# Designing a nanobody against YtxJ

The target is the bacillithiol system protein YtxJ from Robiginitalea.

Target sequence: MKLGSLFKSGRGDKPVFPWKPLNQEEQLEQLLQDSADRPQVVFKHSTRCGISSMMLRRFENIWINEEGADFYYLDLISFRGLSAMIADKSGVRHESPQVLIFENGQVKAVASHSAIGELSL

Starting nanobody, numbered sequentially along the chain: QVQLVESGGGLVQPGGSLRLSCAASGFISSSYYTSWVRQAPGEGFEWVSSINAGGNTDDGDSAKGRFTTSRDDAKNTLYLQMSNLQPEDTGVYYCATWEDEDEDPYYDSWGQGTQVTVSS

Backbone model:
Amino acid sequence: MKLGSLFKSGRGDKPVFPWKPLNQEEQLEQLLQDSADRPQVVFKHSTRCGISSMMLRRFENIWINEEGADFYYLDLISFRGLSAMIADKSGVRHESPQVLIFENGQVKAVASHSAIGELSL
Amino acid sequence: QVQLVESGGGLVQPGGSLRLSCAASGFISSSYYTSWVRQAPGEGFEWVSSINAGGNTDDGDSAKGRFTTSRDDAKNTLYLQMSNLQPEDTGVYYCATWEDEDEDPYYDSWGQGTQVTVSS
């Protein structure tokens, strides 16, 4: 039985988190370049997964005041190809939800599922 | 597809203990990830704890120091040992597992839940 549809990413009831949508291949190239100057954080989220939604909300609460990084949101349902490209370029096995932090064009940190809550810059 | 059945809920007094079970059947990926989630009356879902395929656990704030998550791989059963229960722990407890289907994006599967009531 799936209960994922009972969870919605509640944007109307929550502080606005500064997500940049990640939906084009060229954005991935740009964020890798930008990671030389500022950490680039990519949150891979499944909108069909209640656990992913809970972890996204937890991440937002922890990181809302972080101003030293750029935050990208990848909708895994809509952009499977881009998710696969991240796995190929990073050498990190895809999991969902998953957060990757890029610095200097390299993956500095990765966390998946509930481990996302322990992630830091 | 995996099917999940929770059990072991009940009525307990504050300070009491319960052990919840989540029996999984059907197809279970060797890489699957399983969580306990709860819902108090009139509230949204709260993540309680998780265990990965390697047996490593991670606890939400409400569970740290009081709840222990474990798994019996031979029986495909997840456990939540709860101690020092308080009225705010009252709710329906679900287990949920993360499944990856071929071409579909990732989604989770949930059981029907087991009621835990902590009351004097």

All structures and effects described here come from a prediction model, so real binding may differ.

## Around the target's I51 and H113

What happens when the starting nanobody receives D58Q and D108N? In CDR2, D58 touches and hydrogen-bonds to target S114, near the like-charged E118. In CDR3, D108 rests against target C49 and I51 and hydrogen-bonds to the backbone of G50 and I51.

Prediction: A loss, so the starting sequence remains the working design. The model cannot place this candidate reliably. Both edits remove a negative charge, and either could be responsible.

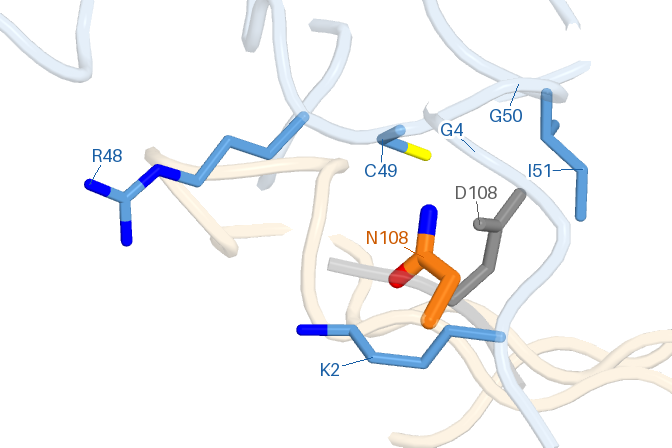
D108N, overlaid on the earlier pose near target C49, G50 and I51, with the old side chain gray, the new one orange and target residues blue. These views use one predicted model apiece and draw its polar contacts as dashes; the description keeps to bonds found in a majority of the models.

How does D108Y fare alone? It puts an aromatic ring in place of the aspartate that bonds to the backbone of target G50 and I51.

Prediction: This is a loss, with no dependable pose. G50 and I51 begin a helix, where exposed backbone NH groups typically welcome a short, negatively charged side chain. Tyrosine probably cannot fill that role.

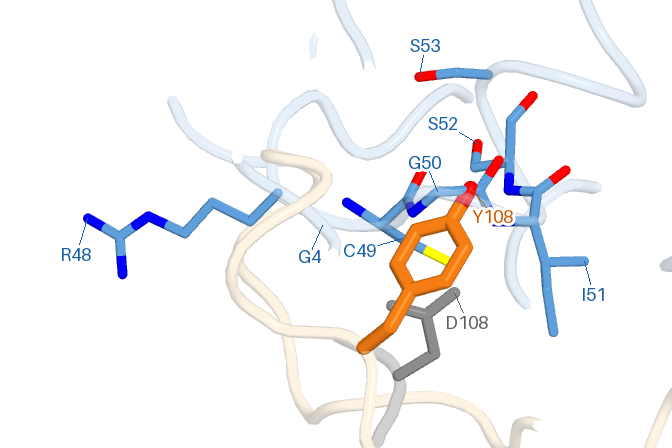
D108Y, overlaid on the earlier pose beside target C49, G50 and I51.

What follows from Y33S with W98K? Y33, in CDR1, lies against target H113 and S114 and hydrogen-bonds to the latter. W98, in CDR3, only grazes target S96 and H113.

Prediction: The pair brings a loss and leaves the binding position uncertain. Two aromatic rings disappear and a positive charge arrives, and these effects cannot be separated.

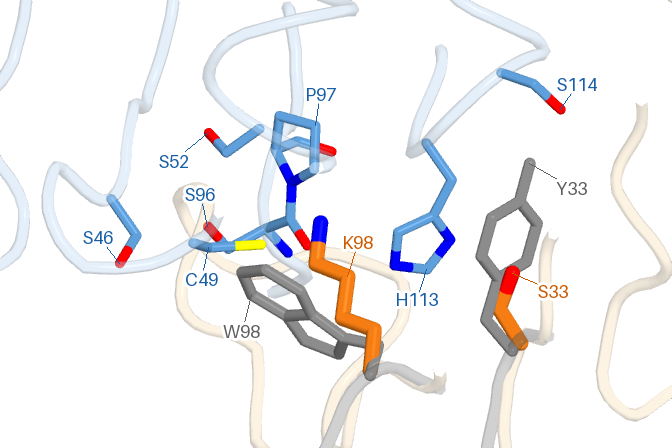
W98K and Y33S, overlaid on the earlier pose near target S96, H113 and S114.

What do W98E and D100R do together? W98 brushes target S96 and H113, while D100, also in CDR3, has no lasting contact with the target.

Prediction: A gain, and both edits enter the working design. E98 makes the same faint contacts, and R100 sits near the like-charged target R93. Binder Y33 loses its packing and backbone bond with target S114, and binder D108 stops packing against I51. These contacts do not explain the gain, and neither edit can be credited alone.

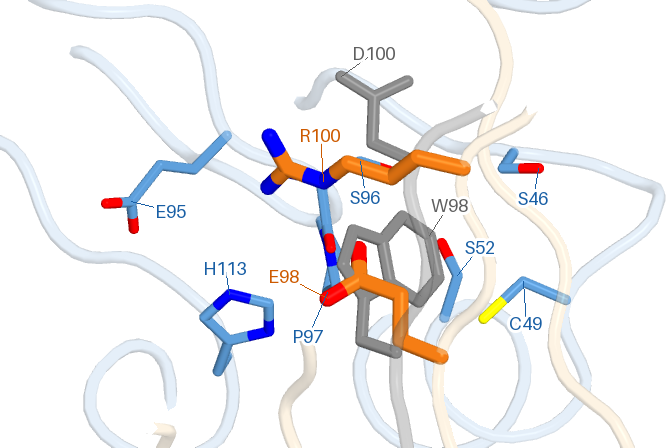
W98E and D100R, shown with target E95, S96 and H113.

What is the effect of Y33L? The binder's tyrosine now lies against target H113.

Prediction: The candidate shows a loss, although L33 still touches H113. A flat ring bearing a hydroxyl may suit this histidine and its polar surroundings better than a branched hydrocarbon does.

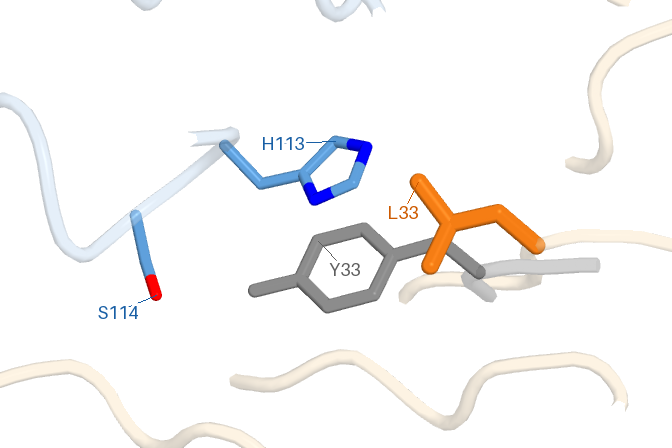
Y33L beside target H113 and S114.

How does the interface respond to D108W? D108 touches target C49 and keeps its bonds to the backbone of G50 and I51.

Prediction: The loss is large, and no trustworthy pose emerges. Like tyrosine, tryptophan offers bulk where the start of the helix appears to prefer a compact hydrogen-bond acceptor.

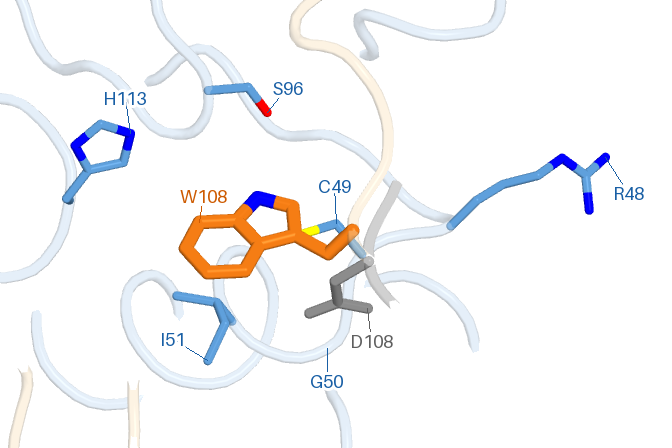
D108W beside target C49, G50 and I51.

## The target loops bearing R48, R80 and H94

What comes of P105D with Y106W in CDR3? P105 touches target R80. Y106 lies against target H94 and S96, hydrogen-bonds to H94, and uses its own backbone to bond to S46.

Prediction: A large gain, and the working design takes both edits. D105 forms a salt bridge with target R48 and packs against R48 and I77. W106 keeps the S46 bond and covers target H94, E95 and S96.

Neighboring binder residues also engage: D102 pairs with target R80, the backbone of E103 bonds to H94, and D104 bonds to the backbone of G81. Removing proline may let the acidic loop settle against these arginines while the larger ring adds surface, though each edit's share is unknown.

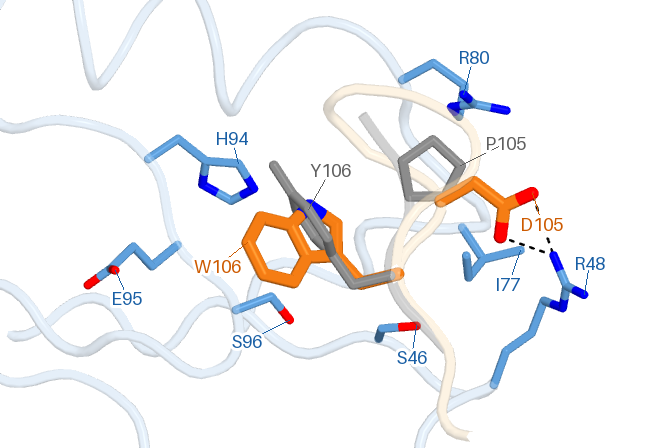
Y106W and P105D among target S46, R48, I77, R80, H94, E95 and S96.

## The target surface at C49 to I51

What does A96Y change? The binder's A96, at the base of CDR3, sets its methyl group against target I51.

Prediction: A large loss results, and the model finds no reliable arrangement. Alanine already reaches I51, so there is probably too little room for a tyrosine ring.

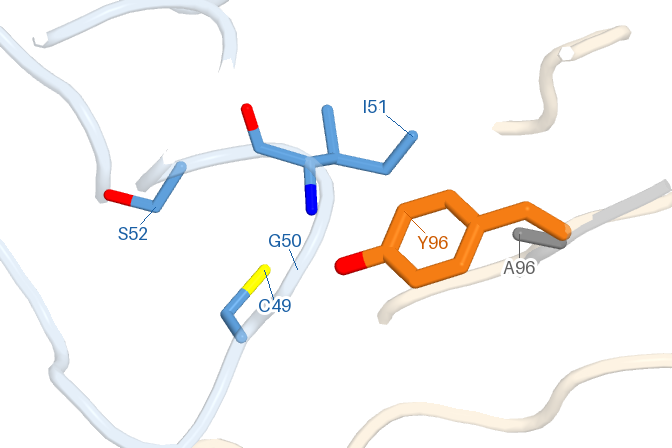
A96Y, overlaid on the earlier pose near target G50 and I51.

What if D108G removes the side chain altogether? D108 is still against target C49, bonded to the backbone of G50 and I51.

Prediction: This too is a large loss, without a credible pose. Glycine cannot crowd the site, so bulk alone would not explain the results at this position. The aspartate's hydrogen bonds probably matter in themselves.

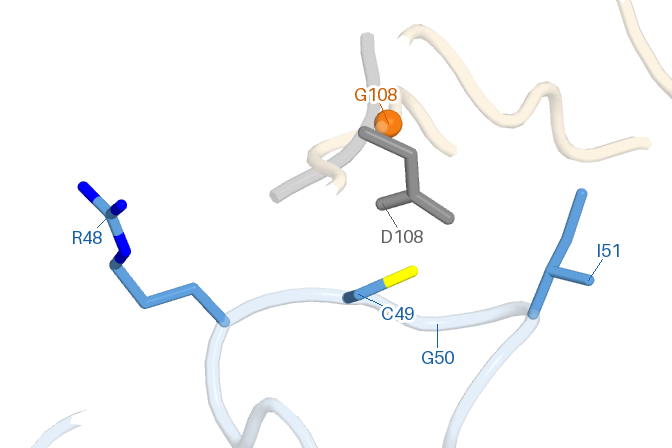
D108G beside target C49, G50 and I51.

How do Y33T and D108E fare together? Y33 rests on target H113, and D108 touches target C49 while bonding to the backbone of G50 and I51.

Prediction: They produce a large loss. T33 still touches H113, and E108 keeps the backbone bonds while packing on C49, G50 and I51. However, the pose shifts. Binder D102 and D104 lose their salt bridges to target R80, and E103 loses its bond to H94, although D104 gains a backbone bond to R80. The longer glutamate may displace the loop, but the missing ring at position 33 could also contribute.

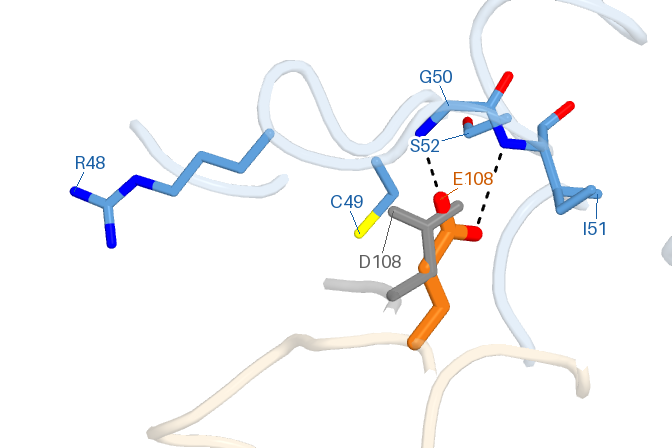
D108E beside target C49, G50 and I51.

What happens with E98N? In the current working design, E98 packs against target C49 and hydrogen-bonds to H113.

Prediction: The result is a large loss and an unresolved pose. Asparagine is shorter and uncharged, so it may be unable to span this gap and hold the histidine as glutamate does.

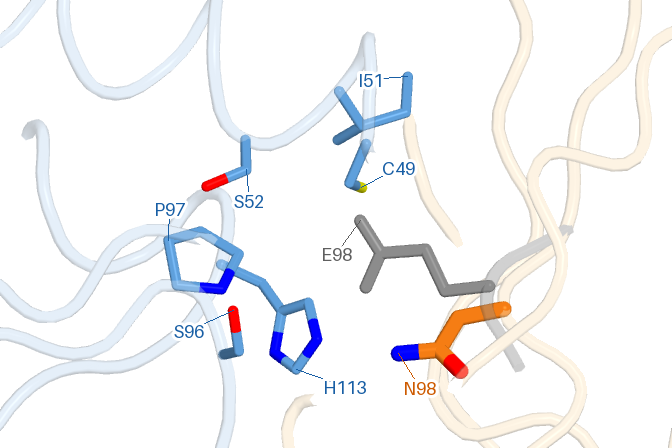
E98N, overlaid on the earlier pose near target C49, I51 and H113.

## The target stretch from S112 to E118

What does D58Y do in CDR2? The binder's D58 touches target S114 and hydrogen-bonds to it.

Prediction: A large gain makes this candidate the working design. Y58 gives up the hydrogen bond but lies across target S114, A115 and E118. Binder Y32 also comes against target E95 and S96, bonding to the backbone of S96.

The ring probably helps by covering more of this short helix and removing a negative charge near E118. The earlier D58Q removed that charge too, but its pairing with D108N prevents a clean comparison.

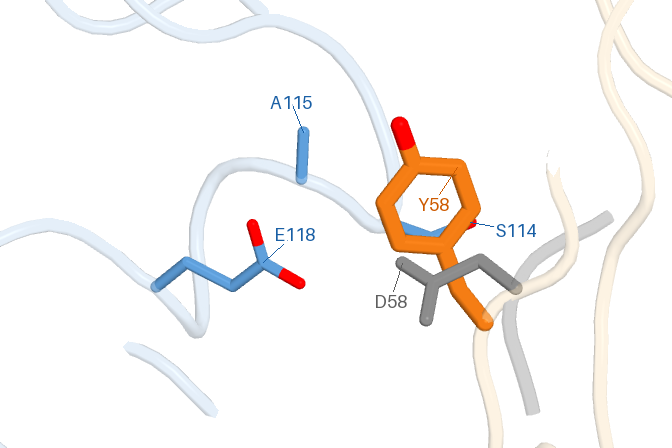
D58Y beside target S114, A115 and E118.

What follows when Y33F and Y107F each remove a hydroxyl? Y33 packs on target H113 and now bonds to the backbone of S112. Y107, in CDR3, rests against target R48.

Prediction: Together they give a loss. F107 still touches R48, and F33 touches H113 and S114, but the S112 bond disappears. Binder Y32 also loses its hold on target E95 and S96. The Y33 hydroxyl may help position CDR1, though a contribution from Y107F cannot be excluded.

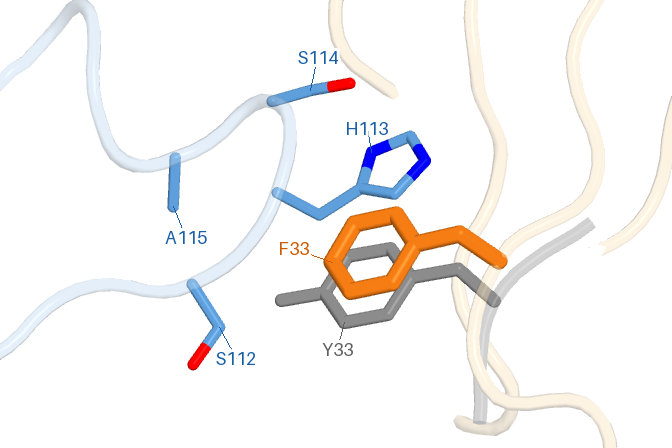
Y33F beside target S112, H113 and S114.

## The middle of CDR3

What is the effect of E101H? The binder's E101 makes only glancing contact with target R48.

Prediction: The edit registers a loss. H101 is just as marginally in touch with R48, and binder Y107 no longer packs against that arginine. Glutamate may contribute through longer-range attraction or by supporting the loop's shape.

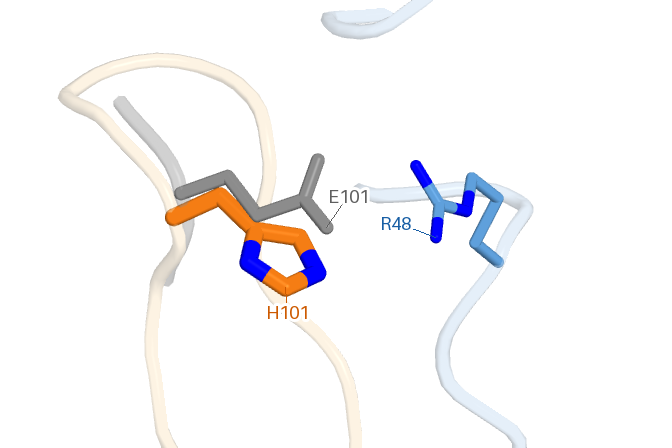
E101H near target R48.

How does the loop respond to E103K with D104L? E103 touches target A84 and bonds to H94 through its own backbone. D104 packs against target L76 and R80 and hydrogen-bonds to S83 and the backbone of G81.

Prediction: A large loss follows. K103 has no stable contact, and L104 touches R80 and H94 without the former hydrogen bonds. Binder Y32 loses its contacts with target S96 and P97. Leucine cannot make the aspartate's side-chain bonds, and lysine adds positive charge to a loop facing arginines, so both edits may contribute.

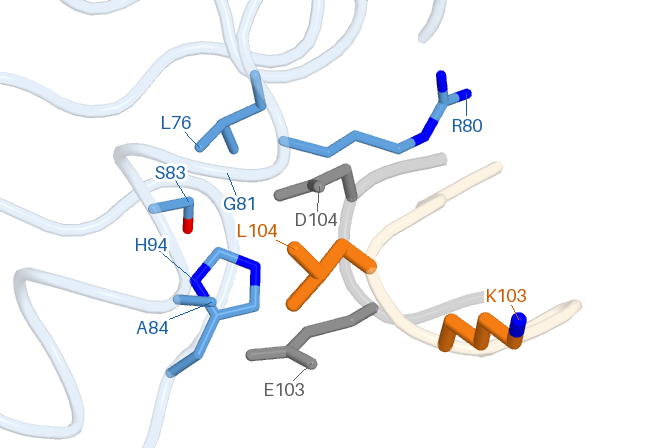
D104L and E103K among target L76, R80, G81, S83, A84 and H94.

What does W106E do? W106 lies against target E95 and S96, with its backbone bonded to S46.

Prediction: The model gives a large loss and cannot settle on a pose. Glutamate removes a broad ring and brings negative charge near target E95. Acidity evidently does not suit every position in this loop.

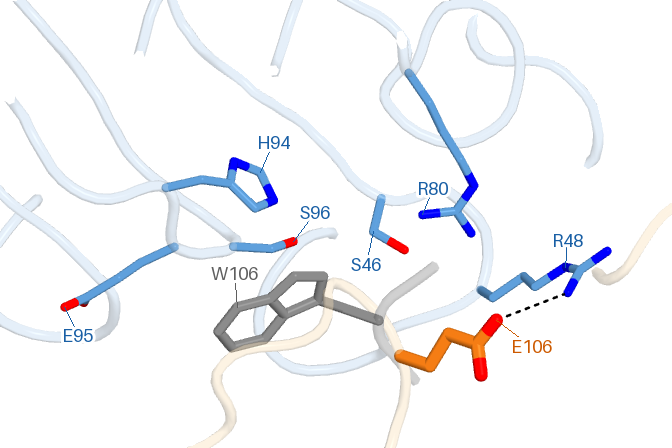
W106E near target S46, E95 and S96.

## What this target wants from a binder

The best design carries D58Y, W98E, D100R, P105D and Y106W. It shows a large predicted gain over the start, and its modelled interface is confident.

Final sequence: QVQLVESGGGLVQPGGSLRLSCAASGFISSSYYTSWVRQAPGEGFEWVSSINAGGNTYDGDSAKGRFTTSRDDAKNTLYLQMSNLQPEDTGVYYCATEEREDEDDWYDSWGQGTQVTVSS

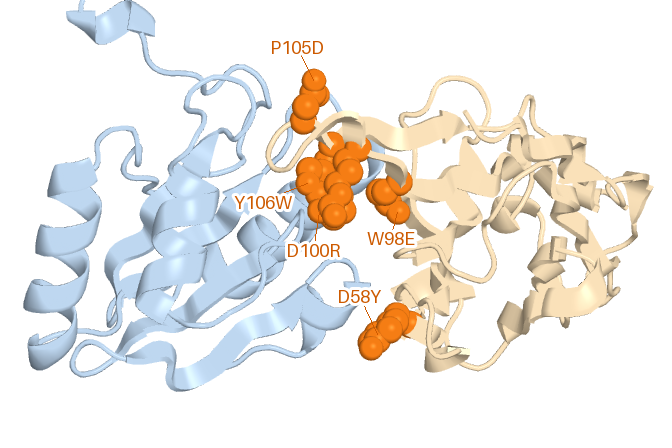
The whole final complex, with the target pale blue, the binder pale orange and side chains that differ from the start as orange spheres.

The predictions favor acidic side chains at specific CDR3 positions. Binder D108 meets the start of the target helix at G50 and I51, and every candidate that replaces it shows a predicted loss. Binder E98 bonds to target H113, while D102, D104 and D105 engage the region around target R48 and R80.

They also favor aromatic rings: binder Y58 over target S114, A115 and E118, W106 against E95 and S96, and Y32 and Y33 beside S112 and H113. Binder A96 appears to need a small side chain against target I51. The framework residues V37, F45, W47 and W110 form a hydrophobic surface around target M54, though no candidate tests them.

The predictions argue against bulk at binder positions 96 and 108, losing the tyrosine at 33, placing an acid at 106, and stripping negative charge from position 98 or the stretch from 101 to 104.